Designing a minibinder against a PIN domain-containing protein

A lone histidine, set in a loop, offers the only aromatic ring at this site on the target, a PIN domain-containing protein. Much of the remaining site is helical, with leucines lying among acidic side chains.

The target sequence is: MSSKVVLDASALLCLLNDEPGADRVVDVLTRSVIGTANLAEVVSKLRERGLSLDEVREALGGLHLDVRPLSPAQALIIGDLRPSTKALGLSLGDRACLALAIDLQAQMFTTDGPLASADVGITITNVRPLA

The starting binder, a helical design of 66 residues, is: FEELIELLEKAAELSKGDSPKSQFYYNYYRSQIKIVRRLIEDGSEGSDYLISMMGSAFRRFKKLAA

Predicted structure:
Amino acid sequence: MSSKVVLDASALLCLLNDEPGADRVVDVLTRSVIGTANLAEVVSKLRERGLSLDEVREALGGLHLDVRPLSPAQALIIGDLRPSTKALGLSLGDRACLALAIDLQAQMFTTDGPLASADVGITITNVRPLA
Amino acid sequence: FEELIELLEKAAELSKGDSPKSQFYYNYYRSQIKIVRRLIEDGSEGSDYLISMMGSAFRRFKKLAA
Repeated sequence: MSSKVVLDASALLCLLNDEPGADRVVDVLTRSVIGTANLAEVVSKLRERGLSLDEVREALGGLHLDVRPLSPAQALIIGDLRPSTKALGLSLGDRACLALAIDLQAQMFTTDGPLASADVGITITNVRPLA
Repeated sequence: FEELIELLEKAAELSKGDSPKSQFYYNYYRSQIKIVRRLIEDGSEGSDYLISMMGSAFRRFKKLAA
């Protein structure tokens, strides 16, 4: 089992926005990993907030993220996840994040409760405080 | 590292505003303070993270002071 923690877009945004649960993301940040599909989702959200692309690059660059490109092996995993996760309504980005975590044999952090409940062979943690 | 935290606090305060962008930067710098404090707690002084955050906070401060 890898010591790495894969972040989906929601977990990284939780940190950037200092949302409840941000401290849990801080705890793993130096060993965290994010895939390029999920990073694209983060870029989109920051652009929607009014940041220019240069401002987005600067803000994300300050975190020294370990960014991994989507690989051909991961593409197969993404596709293979569709039948078993269809009922959960997982997006392509959600499945890309899962595929990276499966490929690395790493746990995953998210703020999405349904995604955190997926039974897909890795530990998925919802960092948002729950009762 | 107290100087870096002070710079980040100033950057957060100078970022206050009503726009979505201002609200993002305010929270972003608050989150960076958390990261710095964790790195100090872990004994990661002088890490690439701290150096990068110092540069980012300084650049933002210069923009806001202009």

Every structure and outcome described here is a computed prediction that no measurement has verified.

At the start, the binder's second helix supplies most of the interface and its third helix adds the rest. All mutations are in the binder, and each mutant is compared with its parent, the best design so far.

If we swap in tyrosine 25 to histidine, arginine 38 to glutamate and tyrosine 49 to phenylalanine, does the binder hold on any differently? Yes, it is predicted to lose hold. Binder position 38 trades a salt bridge with target Asp27 for a like charge beside it. Binder Phe49 keeps the tyrosine's packing but, lacking a hydroxyl, loses hydrogen bonds to the backbone of target Leu29 and Leu63. Either change could hurt, while binder His25 still rests on target Leu51.

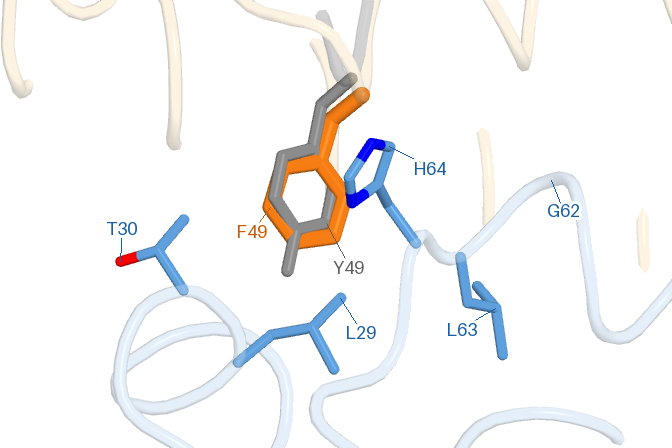
Tyrosine 49 to phenylalanine, with the old side chain gray, the new one orange, and target residues including Leu29, Leu63 and His64 blue. Dashes in these pictures mark polar contacts in a single prediction; the description keeps to bonds found in a majority of the models.

Where does the serine 56 to phenylalanine mutant stand relative to the parent? Behind it in predicted binding. The serine, on the third helix, only grazes target Glu58 and Gly62, whereas the ring lies against target Glu58 and Ala59. Covering a carboxylate with a greasy group may cost more than the added contact returns.

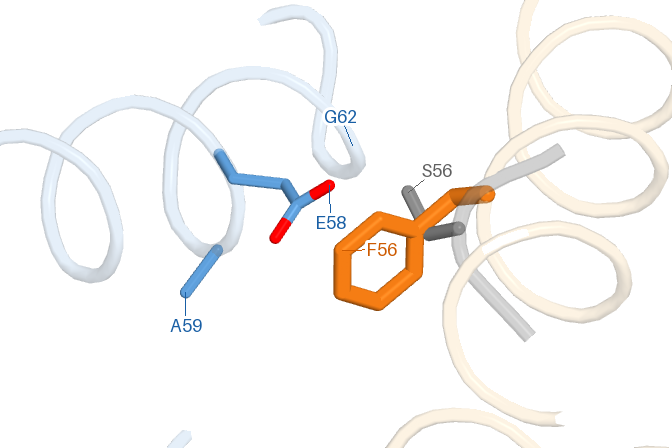
Serine 56 to phenylalanine beside target Glu58, Ala59 and Gly62.

What consequence does arginine 38 to lysine have for binding? Essentially none in the model, so the parent stays. Like arginine, lysine leans on target Val26 and forms a salt bridge with target Asp27, suggesting that either long, positive side chain serves here.

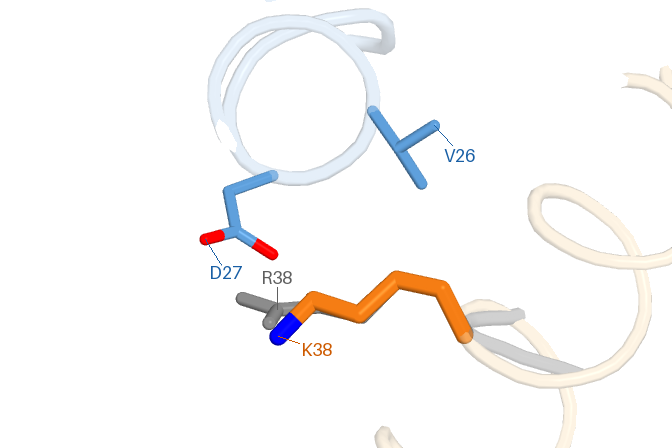
Arginine 38 to lysine beside target Val26 and Asp27.

I'm deciding whether to order the mutant with asparagine 27 to leucine, tyrosine 28 to leucine and serine 31 to histidine. Does it bind better or worse? Far worse, by prediction. On the second helix, binder Leu28 loses the tyrosine's contact with target Leu16 and its hydrogen bond to the backbone of target Ala59. Binder position 27 shifts from target Asn17 to Asp18, to which binder His31 adds a hydrogen bond. The lost ring is a plausible cause, but the mutations are not separated.

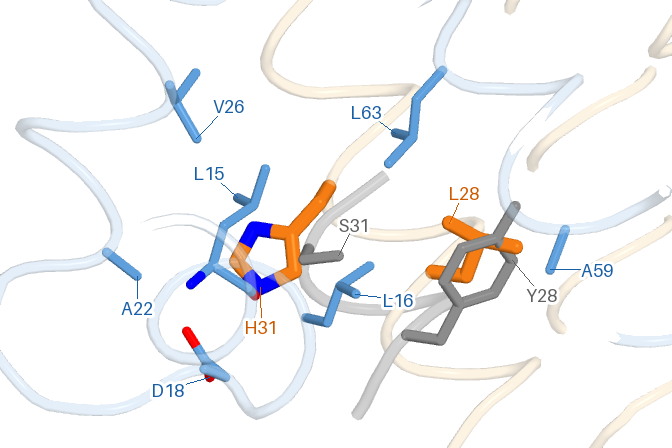
Serine 31 to histidine and tyrosine 28 to leucine among target Leu15, Leu16, Asp18 and Ala59.

Would you keep or drop the mutant with phenylalanine 1 to glycine, serine 52 to alanine and methionine 53 to isoleucine? Keep it; predicted binding improves, and all three pass into the new parent. Binder Ala52 sits against target Gly62 and His64 as serine did, position 53 still skims target Gly62, and position 1 makes no lasting contact. Elsewhere, binder Gln32 gains a hydrogen bond to the backbone of target Gly62, and binder Phe24 reaches target Ala59. Alanine's preference for helices may help, though no single mutation can take the credit.

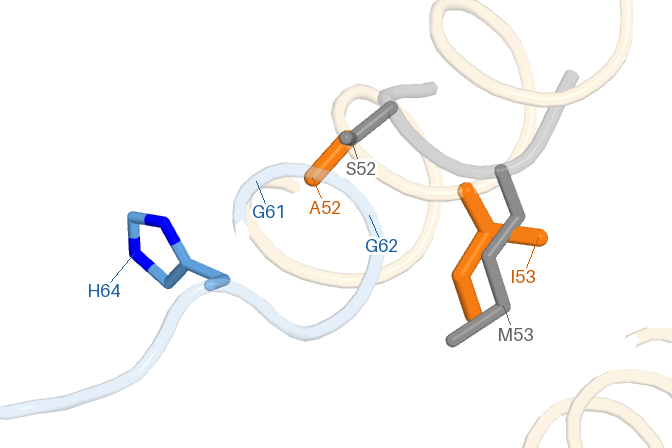
Serine 52 to alanine and methionine 53 to isoleucine near target Gly61, Gly62 and His64.

Does swapping in asparagine 27 to tryptophan change the binder's hold? Yes, the modelled hold weakens. The tryptophan keeps contact with target Asn17 and spreads onto target Asp18, while binder Ala52 comes off target Gly62. This polar patch may be a poor home for a large hydrophobic group.

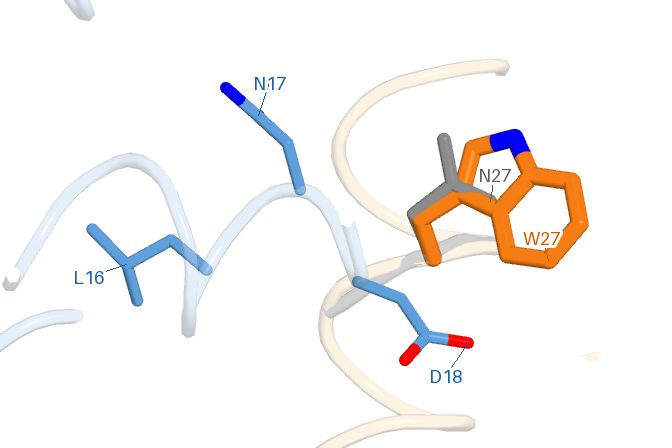
Asparagine 27 to tryptophan beside target Leu16, Asn17 and Asp18.

Would you tell me where the mutant with tyrosine 28 to methionine, alanine 52 to leucine and lysine 63 to tyrosine stands? Far behind the parent in computed binding. Binder Met28 retains a backbone hydrogen bond with target Leu16 but stops packing against it, and the hydrogen bond to target Ala59 goes. Binder Leu52 loses target Gly62, and position 63 remains marginal. Losing Tyr28 from the binder may matter, as may the added bulk at 52.

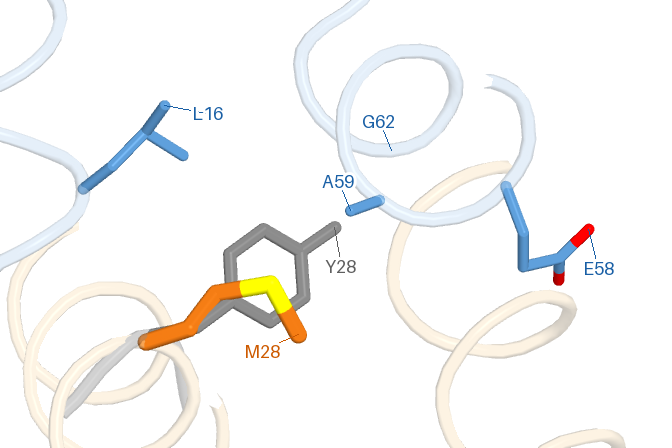
Tyrosine 28 to methionine among target Leu16, Glu58, Ala59 and Gly62.

What follows from phenylalanine 24 to tryptophan, arginine 30 to tyrosine and tyrosine 49 to phenylalanine? Binding is expected to become weaker. Binder Trp24 adds a hydrogen bond to target Asn17 and contact with target Arg49. However, binder position 30 gives up its salt bridge to target Asp18, and binder position 49 its hydrogen bond to the backbone of target Thr30. These losses may outweigh the gains, or the larger ring may unsettle its neighbors.

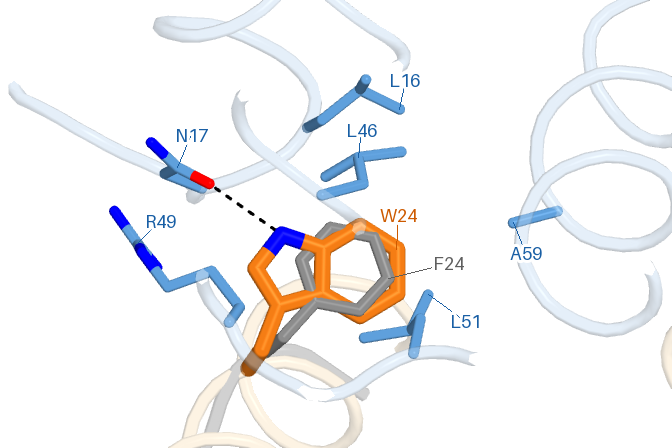
Phenylalanine 24 to tryptophan among target Asn17, Leu46, Arg49, Leu51 and Ala59.

Should the lysine 10 to glutamate mutant be kept or dropped? Keep it; modelled binding improves, and it becomes the parent. Neither side chain at this first-helix position steadily touches the target, so direct contact does not explain the gain. Elsewhere, binder Lys21 moves its hydrogen bond from the backbone of target Arg49 to that of Gly50, and binder Tyr25 gains one to target Glu55. The charge reversal may act through the binder's own fold.

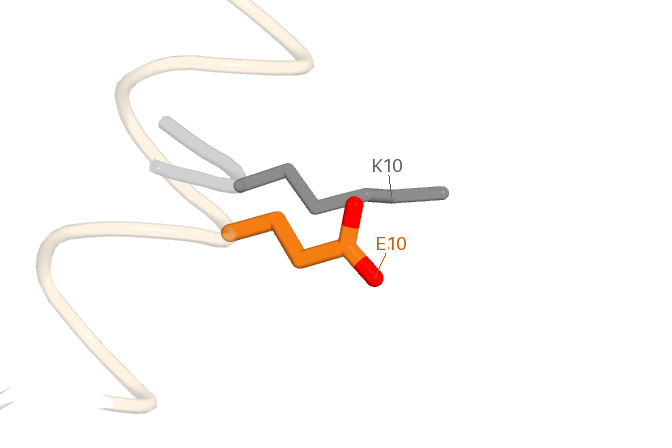
Lysine 10 to glutamate, with no target residue near enough to draw.

If we swap in aspartate 42 to leucine, does the binder hold on any differently? Yes, it is predicted to hold less well. Neither residue, late in the second helix, makes steady target contact, but the binder's new hydrogen bonds to target Gly50 and Glu55 disappear. The effect is presumably indirect.

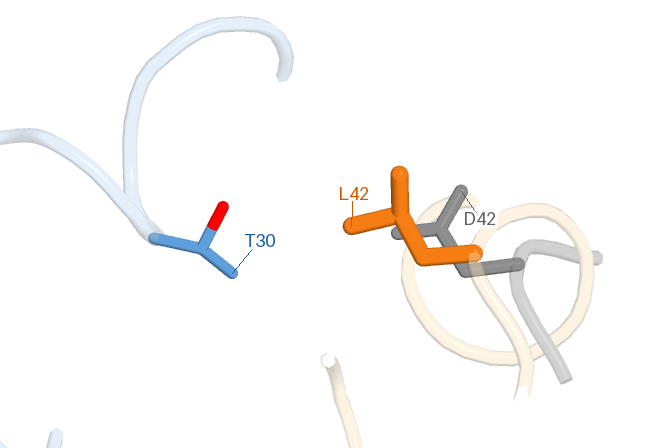
Aspartate 42 to leucine, shown with target Thr30.

Where does glycine 46 to phenylalanine stand against the parent? Far behind in predicted binding. This third-helix position has no stable target contact before or after, yet the hydrogen bonds to target Gly50 and Glu55 go, and binder Ser31 leaves target Leu16. Glycine may permit a backbone shape or tight fit that a bulky ring cannot.

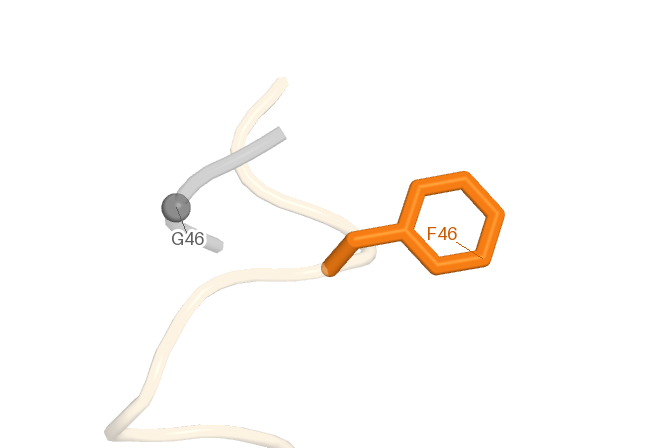
Glycine 46 to phenylalanine, with the old binder laid onto the new pose and no target residue within drawing range.

What does serine 56 to phenylalanine do to binding in the current parent? Computed binding becomes weaker. The serine makes no steady contact, and the ring again settles on target Glu58 and Ala59, while the hydrogen bonds to target Gly50 and Glu55 are lost. In both backgrounds, extra contact here fails to pay.

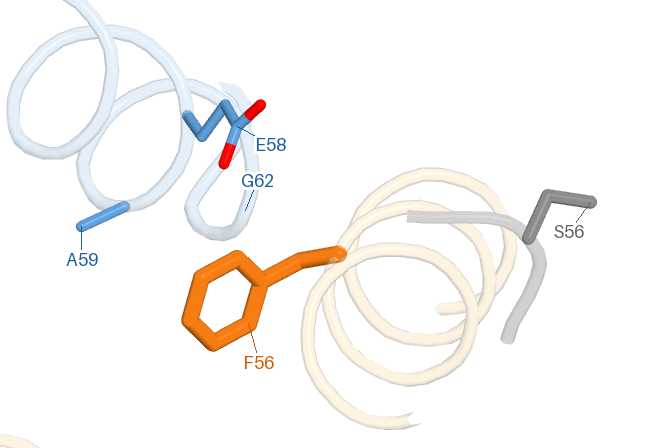
Serine 56 to phenylalanine near target Glu58, Ala59 and Gly62, with the old binder laid onto the new pose.

Before I order it, does the mutant with tyrosine 28 to leucine, phenylalanine 58 to glutamate and phenylalanine 61 to tyrosine bind better or worse? Worse; predicted binding drops. Binder Leu28 keeps target Ala59 but loses target Leu16. In the parent, Phe61 on the binder's third helix nestles among target Leu51, Glu55, Glu58 and Ala59, and tyrosine holds none of these, perhaps because its hydroxyl is hard to bury. Binder position 58 stays out of contact, though a charge there could disturb the fold.

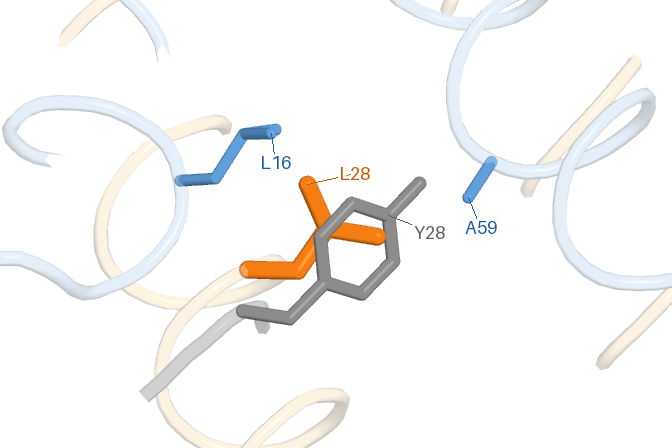
Tyrosine 28 to leucine beside target Leu16 and Ala59.

Would you keep or drop leucine 50 to tyrosine, methionine 54 to isoleucine and leucine 64 to valine, made together? Drop them; modelled binding suffers badly. Binder Tyr50 keeps target His64 and adds contact with target Thr30 and a hydrogen bond to the backbone of target Leu63. Binder position 54 still only brushes target Gly62. Binder Val64 loses the leucine's contact with target Asp54 and Glu55, so its shorter reach is one possible cause among these third-helix changes.

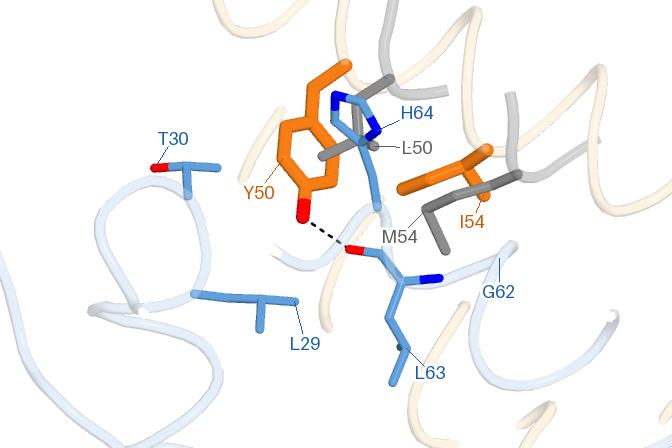
Leucine 50 to tyrosine and methionine 54 to isoleucine near target Thr30, Gly62, Leu63 and His64.

With leucine 64 to lysine alone, is the hold any different? Yes, it is predicted to be far weaker. The lysine forms a salt bridge with target Glu58 but abandons the packing against target Asp54 and Glu55. Even among acidic residues, leucine's fit appears to be worth more than a complementary charge.

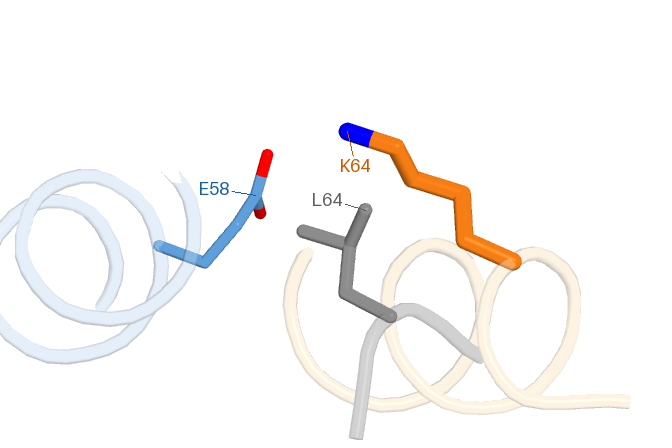
Leucine 64 to lysine beside target Glu58, with the old binder laid onto the new pose.

Where does tyrosine 28 to histidine stand relative to the parent? Far behind in computed binding. The smaller, more polar ring touches target Ala59 but no longer target Leu16, and binder Ser31 loses its packing against target Leu15 and Leu16. This mutant isolates position 28 and suggests that spanning target Leu16 and Ala59 is the tyrosine's main contribution.

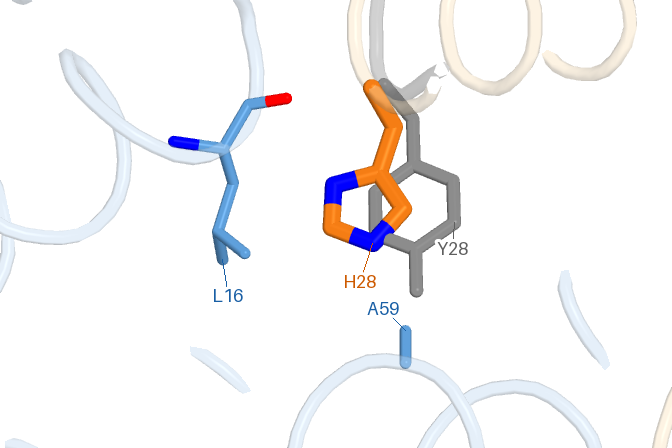
Tyrosine 28 to histidine beside target Leu16 and Ala59.

What consequence do tyrosine 28 to leucine, glutamine 32 to leucine and phenylalanine 61 to tyrosine have? Predicted binding becomes weaker. Binder Leu28 makes a backbone hydrogen bond with target Leu16 but loses the ring's packing, and binder Tyr61 again finds no steady contact. Binder position 32 hardly reaches target Leu63 either way. The lost aromatic contacts probably matter, in unknown proportion.

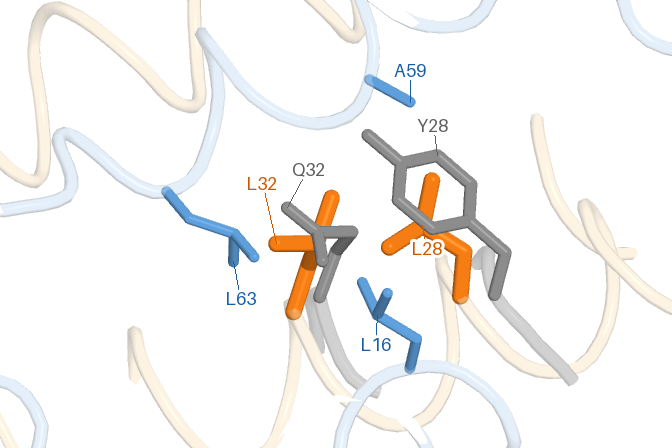
Tyrosine 28 to leucine and glutamine 32 to leucine near target Leu16, Ala59 and Leu63.

If I order phenylalanine 24 to aspartate, should I expect better or worse binding? Far worse, by prediction. The parent's ring lies in a hydrophobic cluster of target Leu16, Leu46 and Leu51. The mutant cannot be placed reliably on the target, so its contacts are unknown, but a short, charged side chain probably suits those leucines poorly.

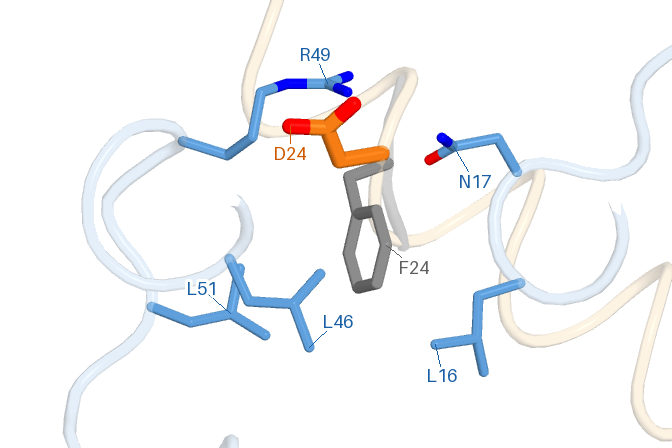
Phenylalanine 24 to aspartate near target Leu16, Leu46 and Leu51, with the mutant laid onto the earlier design's pose.

The best design overall carries phenylalanine 1 to glycine, lysine 10 to glutamate, serine 52 to alanine and methionine 53 to isoleucine. It is predicted to bind far better than the start, with a confidently modelled interface.

Its sequence is: GEELIELLEEAAELSKGDSPKSQFYYNYYRSQIKIVRRLIEDGSEGSDYLIAIMGSAFRRFKKLAA

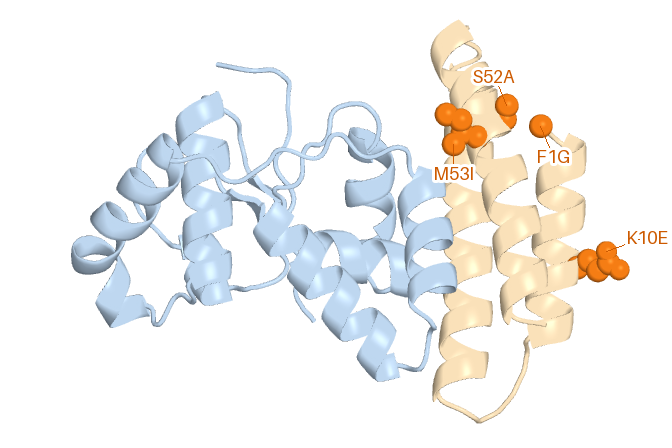
The whole final complex, with the target pale blue, the binder pale orange and side chains that differ from the start as orange spheres.

So what does this target want from a binder? On the second helix, the predictions favor phenylalanine at 24 against the target's leucine cluster and tyrosine at 28 across target Leu16 and Ala59. Binder Ser31 and Ile35 continue the packing over target Leu15. Positive side chains line the acidic edge: binder Arg30 and Lys34 pair with target Asp18, the lysine also with target Asp23, and arginine or lysine at 38 meets target Asp27.

On the third helix, the final model relies on binder Leu50 and Ile53 against target His64, binder Arg60 against target Glu58, and hydrophobic binder Phe61 and Leu64 around target Glu55. The starting model uses binder Asp48, Tyr49, Ser52 and Arg59 instead, so this helix's placement seems less settled. Away from the interface, the predictions favor glutamate at 10, aspartate at 42 and glycine at 46 of the binder. They disfavor aspartate at 24, tryptophan at 27, smaller replacements at 28, phenylalanine at 56 and lysine at 64, even where the replacement adds a contact.